# Substitutions in a nanobody against a HIT family protein

The target was a HIT family protein: MKEFTLDDRLANDSVSVAITGLCDVRLMKDRRWPWLVLIPRRPDKSEVFELTPLDRILLTFETDKVASALKTVTGAAKINVGALGNIVRQLHVHVIARFEGDANWPGPVWGYGKAEPYSDEDMNSLIAKLRETLSQ

The starting nanobody, numbered sequentially along its chain, was: QLQLVESGGGLVQAGGSMRLSCAASGSISFLGAGWHRQAPGKQRELVAAIIEDLIVYDDSVKGRFTISRDNTKNTVYLQMNSLKVEDTAVYYCARIRYADGDYITYWGQGTQVTVSS

All structures and outcomes here were computed predictions, and none was tested experimentally.

1. With Asp102 to Glu in the binder's CDR3, the predicted interface was better than that of the starting template. Asp102 had grazed target Gly21, whereas Glu102 had no steady partner. Binder Ile96 and Tyr98 also lost their packing on target Leu54 and Gly21, respectively, so the contacts did not explain the gain. This mutant became the template.

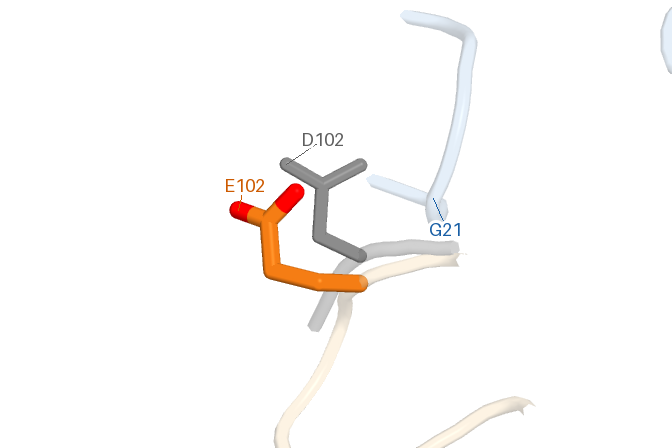
Asp102 to Glu is shown near target Gly21, with the old side chain gray, the new one orange and the target blue. Here and below, any dashes link polar atoms that lie close in one sampled model; some don't hold up in repeat predictions, and the text doesn't count them.

2. For Glu52 to Asp in CDR2 with Tyr103 to Trp in CDR3, predicted binding was lower than the template's. Glu52 had rested on target Phe61, while Tyr103 had packed against target Gly21, Leu22, Leu58 and Glu62 and hydrogen-bonded to that glutamate. The mutant could not be placed reliably. A shorter acid or a bulkier ring without the hydroxyl might have fitted poorly, and neither was kept.

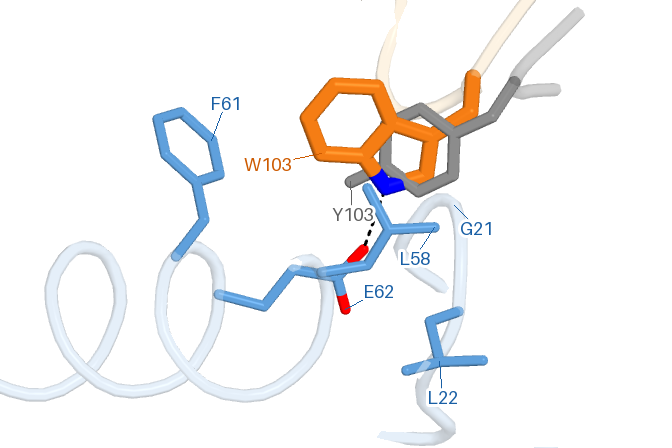
Tyr103 to Trp is shown with target Gly21, Leu22, Leu58, Phe61 and Glu62.

3. Evaluated alone, Glu52 to Val was predicted to bind far more weakly than the template. Glutamate's packing on target Phe61 gave way to an uncertain pose. Valine might seem a natural partner for an aromatic ring, but it branches close to the backbone and perhaps lacked the reach of glutamate's flexible side chain.

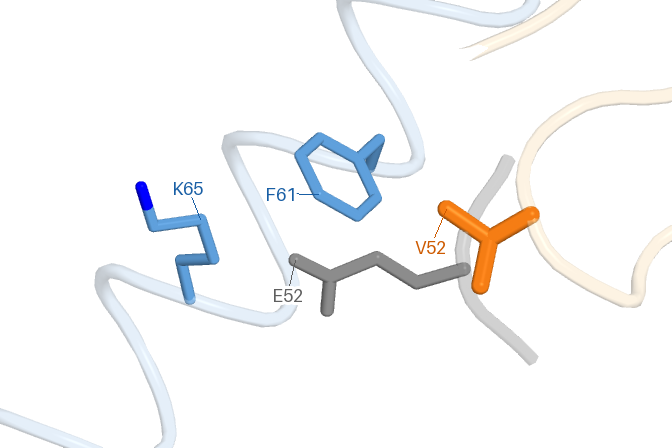
Glu52 to Val is shown beside target Phe61 and Lys65.

4. The computed verdict on Ile51 to Arg with Leu54 to His, both in the binder's CDR2, was greatly reduced binding. Both original residues had leaned on target Phe61, and the leucine also on target Thr60. No dependable pose emerged, plausibly because burying polar groups against a nonpolar ring is costly. The template stayed.

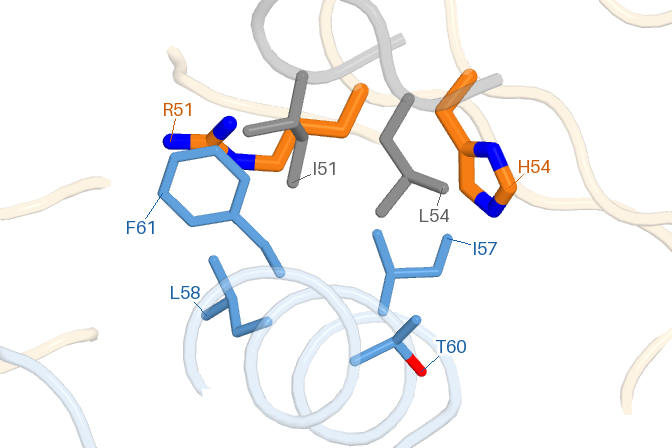
Ile51 to Arg and Leu54 to His are shown with target Ile57, Leu58, Thr60 and Phe61.

5. There was reason to expect that Val56 to Ser in CDR2 with Gly101 to Asn in CDR3 made binding stronger. Ser56 kept valine's contact with target Ile57 and added target Pro53. Where glycine had only brushed the target loop, Asn101 packed on its Thr20 and formed a backbone-to-backbone hydrogen bond with its Gly21. Binder Tyr98 gained target Phe61 and Lys65, although binder Tyr103 lost some packing. Either substitution could have been responsible, and both entered the template.

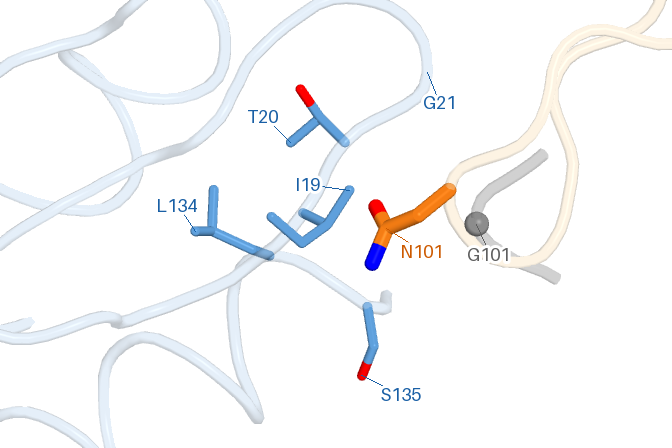
Gly101 to Asn is shown near target Ile19, Thr20 and Gly21, with the old binder laid onto the new pose.

6. If Leu31 to Phe in CDR1 and Ser56 to Ile were made, the binder was expected to bind far worse than the template. Phe31 met target Phe61 as leucine had, and Ile56 kept target Ile57 but not Pro53. Despite new CDR3 contacts, binder Ile51 and Leu54 both came away from target Ile57. The larger side chains may have displaced CDR2 from the target helix.

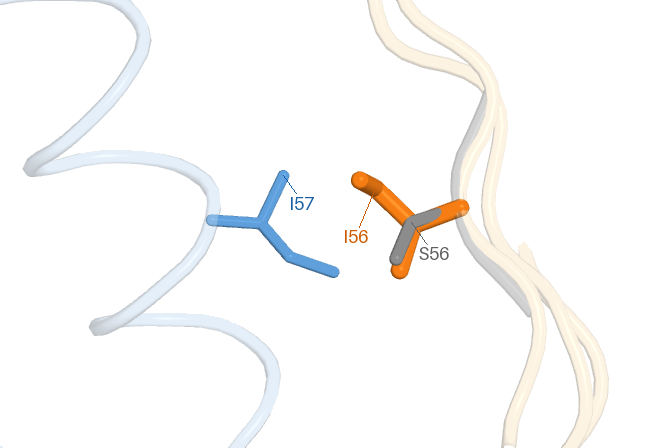
Ser56 to Ile is shown beside target Ile57, with the old binder laid onto the new pose.

7. With binder Glu52 to Val and Leu54 to Thr, the modelled interface was worse than the template's. Val52 did not maintain glutamate's contact with target Phe61, and Thr54 kept target Ile57 but lost Thr60. Neighbouring binder Ile51 also lost target Leu58 and Phe61, suggesting that the shorter side chains left CDR2 less well seated.

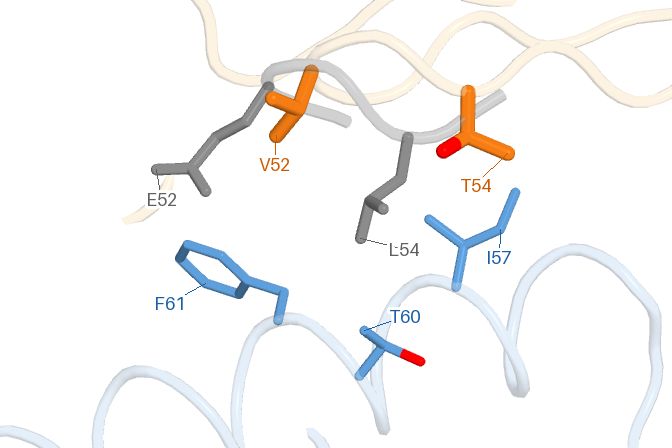
Leu54 to Thr and Glu52 to Val are shown with target Ile57, Thr60 and Phe61.

8. For Glu52 to Lys with Tyr103 to Ala, predicted binding was much lower than the template's. Lys52 still lay against target Phe61, though its positive charge may have suited nearby target Lys65 poorly. Ala103 touched target Gly21 and made a backbone hydrogen bond to it, but lacked tyrosine's packing on target Leu58 and Phe61 and its hydrogen bond to Glu62. The charge reversal and the missing ring could each have contributed.

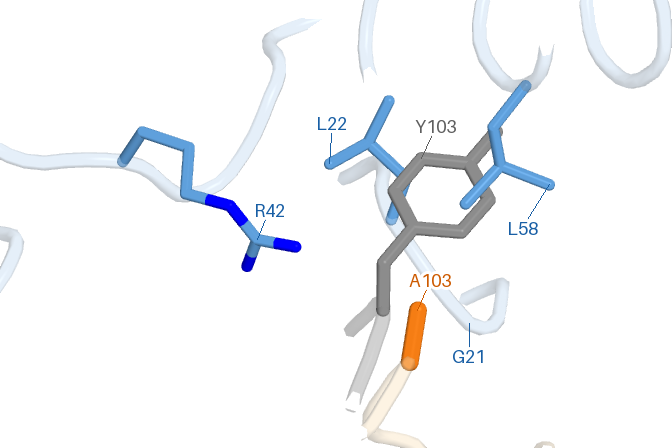
Tyr103 to Ala is shown with target Gly21, Leu22, Arg42 and Leu58, the old binder overlaid on the new pose.

9. Evaluated by itself, Ile51 to Leu was predicted to bind more weakly than the template. Leucine touched the same target residues, Ile57, Leu58 and Phe61. Elsewhere, gains included a salt bridge from binder Glu52 to target Lys65, while binder Ser56 lost target Pro53 and binder Tyr98 lost target Phe61 and Lys65. This mixed exchange gave no clear explanation, although isoleucine's branching may have fitted the helix better.

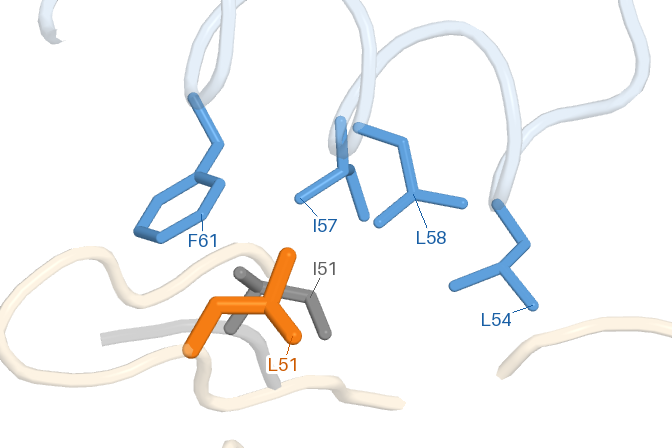
Ile51 to Leu is shown among target Leu54, Ile57, Leu58 and Phe61.

10. The computed verdict on binder Leu54 to Val with Tyr103 to His was sharply reduced binding. In the template, the leucine had covered target Ile57 and Thr60, and the tyrosine had reached target Gly21, Leu58, Phe61 and Glu62. The mutant's placement was uncertain, but both replacements were smaller and might have left gaps.

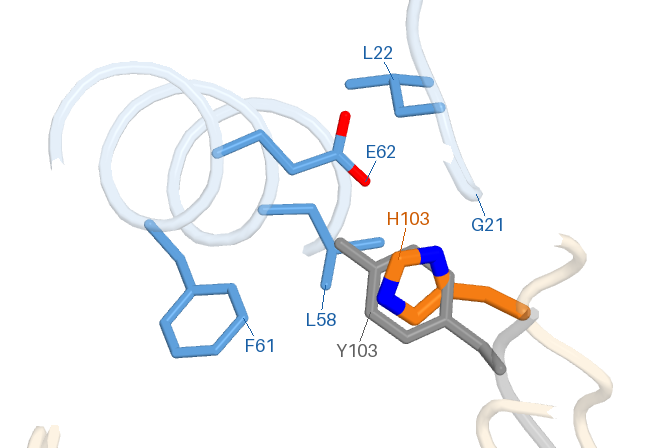
Tyr103 to His is shown with target Gly21, Leu22, Leu58, Phe61 and Glu62.

11. There was reason to expect that binder Leu54 to His with Asn101 to Arg made binding weaker. His54 kept target Thr60, traded Ile57 for Phe61 and hydrogen-bonded to target Asp64. Arg101 only skimmed the target loops, giving up asparagine's packing on Thr20 and backbone bond with Gly21. The new hydrogen bond apparently did not repay the losses, and the template stood.

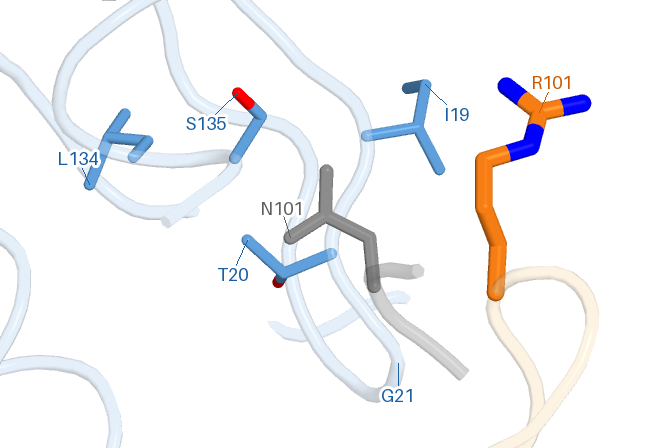
Asn101 to Arg is shown near target Ile19, Thr20 and Gly21.

12. If Tyr98 to Leu and Thr105 to Ile were made in CDR3, the binder was expected to bind better. Tyr98 had packed on target Phe61 and Lys65 and hydrogen-bonded to the Gly21 backbone, whereas Leu98 merely grazed Gly21. However, Ile105 reached target Leu54, where threonine had made no lasting contact, and binder Ile96 joined it. Binder Glu52 gained a salt bridge to target Lys65, while some packing elsewhere was lost. Nonpolar cover for the target leucine plausibly helped, though neither substitution was tried alone. Both entered the template.

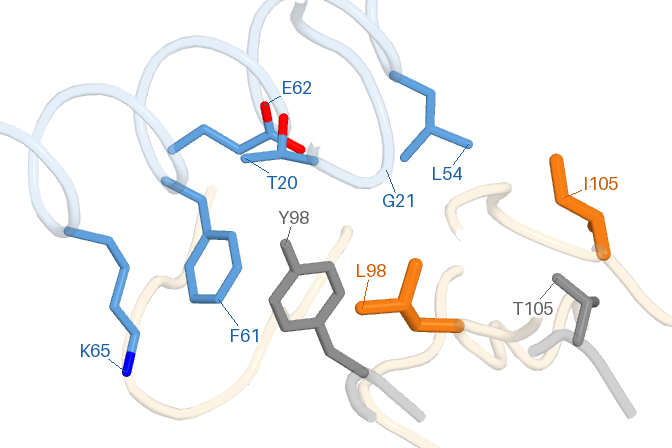
Tyr98 to Leu and Thr105 to Ile are shown with target Gly21, Leu54, Phe61 and Lys65.

13. With binder Glu52 to Tyr and Leu54 to Trp, the predicted interface was far worse than the template's. Tyr52 stayed on target Phe61 but forfeited the salt bridge to Lys65. Trp54 retained target Ile57, Thr60 and Phe61 and added a hydrogen bond to Asp64. Although other contacts appeared, binder Leu31, Leu46 and Ile51 lost target Phe61, Pro53 and Leu58, respectively, as though the large rings had shifted the binder.

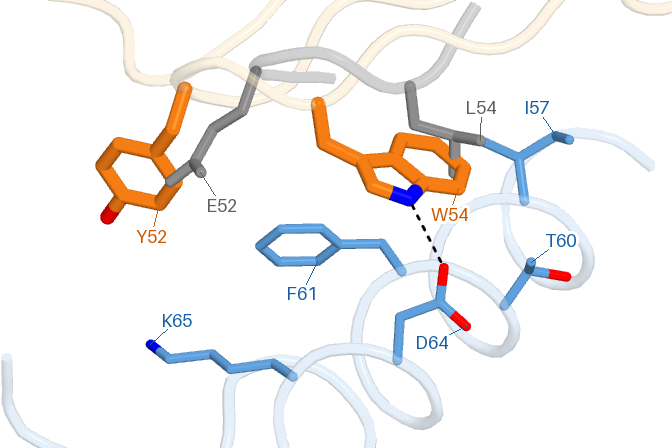
Leu54 to Trp and Glu52 to Tyr are shown with target Ile57, Thr60, Phe61, Asp64 and Lys65.

14. For Ala49 to Lys with Leu54 to Asn in CDR2, predicted binding was much lower than the template's. Alanine had lightly touched target Leu54 and Ile57, and the binder's leucine had spanned target Ile57, Thr60 and Phe61. No reliable pose was found. A long charged chain and a polar amide probably suited this largely nonpolar patch poorly.

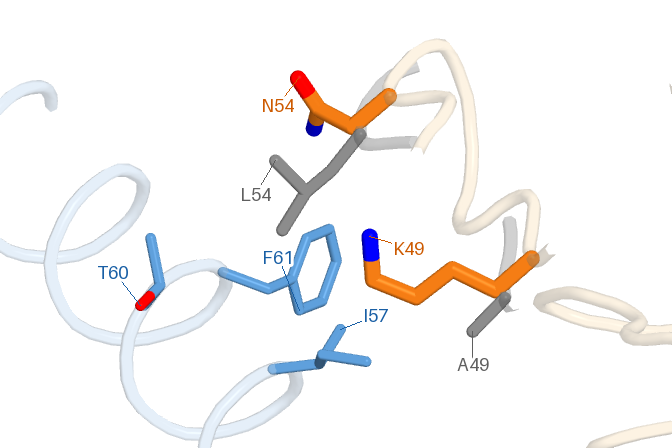
Leu54 to Asn and Ala49 to Lys are shown with target Ile57, Thr60 and Phe61.

15. Evaluated together, Ile51 to Leu and Tyr103 to Arg gave a mutant predicted to bind far more weakly than the template. Ile51 had rested on target Leu58 and Phe61, and Tyr103 on target Gly21, Leu22, Leu58 and Glu62. Arginine could in principle pair with that glutamate, but no convincing pose supported this. Leucine had already been unfavorable alone, so arginine could not take all the blame.

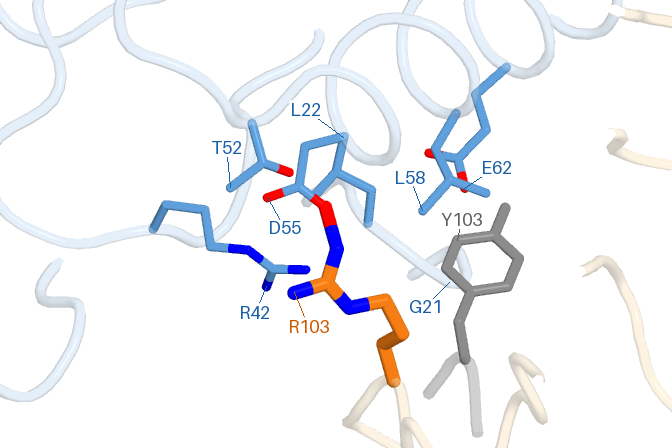
Tyr103 to Arg is shown with target Gly21, Leu22, Arg42, Asp55, Leu58 and Glu62.

16. The computed verdict on Tyr103 to Met was greatly reduced binding, and the template was retained. Tyrosine had bridged the target's Gly21 and Leu22 loop and its helix at Leu58 and Glu62, while the mutant had no trustworthy pose. Methionine is nonpolar but has neither a ring nor a hydroxyl, so this isolated change suggested that hydrophobicity alone was insufficient here.

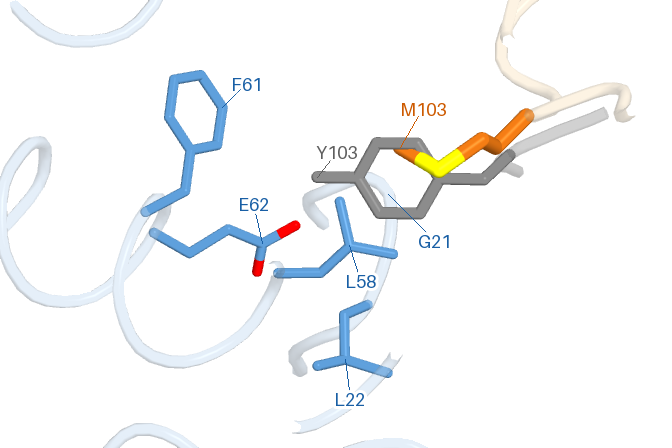
Tyr103 to Met is shown with target Gly21, Leu22, Leu58, Phe61 and Glu62, the mutant laid onto the earlier design's pose.

The best design overall was mutant 12: QLQLVESGGGLVQAGGSMRLSCAASGSISFLGAGWHRQAPGKQRELVAAIIEDLISYDDSVKGRFTISRDNTKNTVYLQMNSLKVEDTAVYYCARIRLADNEYIIYWGQGTQVTVSS

It carried Val56 to Ser, Tyr98 to Leu, Gly101 to Asn, Asp102 to Glu and Thr105 to Ile. Its interface was modelled with confidence, and its predicted binding was far better than the starting nanobody's.

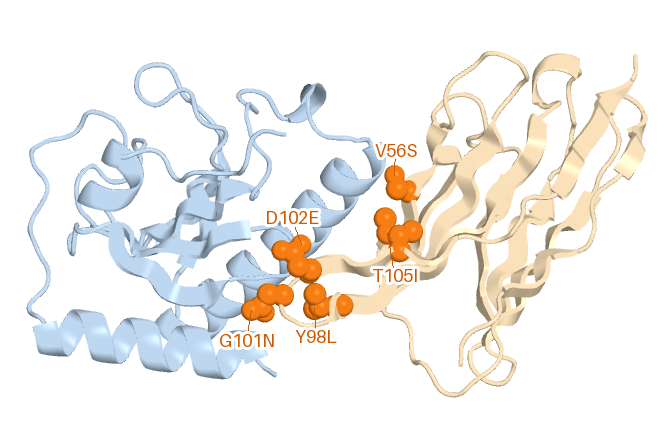
The whole final complex is shown with the target pale blue, the binder pale orange and side chains that differ from the start as orange spheres.

Against the target helix from Pro53 to Phe61, the predictions favored medium-sized aliphatic side chains. Binder Leu31, Ile51 and Leu54 gathered around target Phe61, binder Ile96 and Ile105 covered target Leu54, and framework Leu46 met target Pro53. A small serine at binder position 56 sufficed beside target Ile57.

Around that core, they favored specific polar partners. Binder Tyr103 combined ring packing with a hydrogen bond to target Glu62, and binder Glu52 combined packing on target Phe61 with a salt bridge to Lys65. In the final model, binder Asn101 touched target Ile19 and made a backbone hydrogen bond to target Arg41, which also formed a salt bridge with binder Glu102.

The predictions argued most directly against replacing binder Tyr103, Glu52 or Ile51, each of which was changed in isolation. Every mutant replacing binder Leu54 also fared worse, though always alongside another substitution. Mutants bringing positive charges or larger rings against the helix were likewise disfavored, even when they gained a hydrogen bond.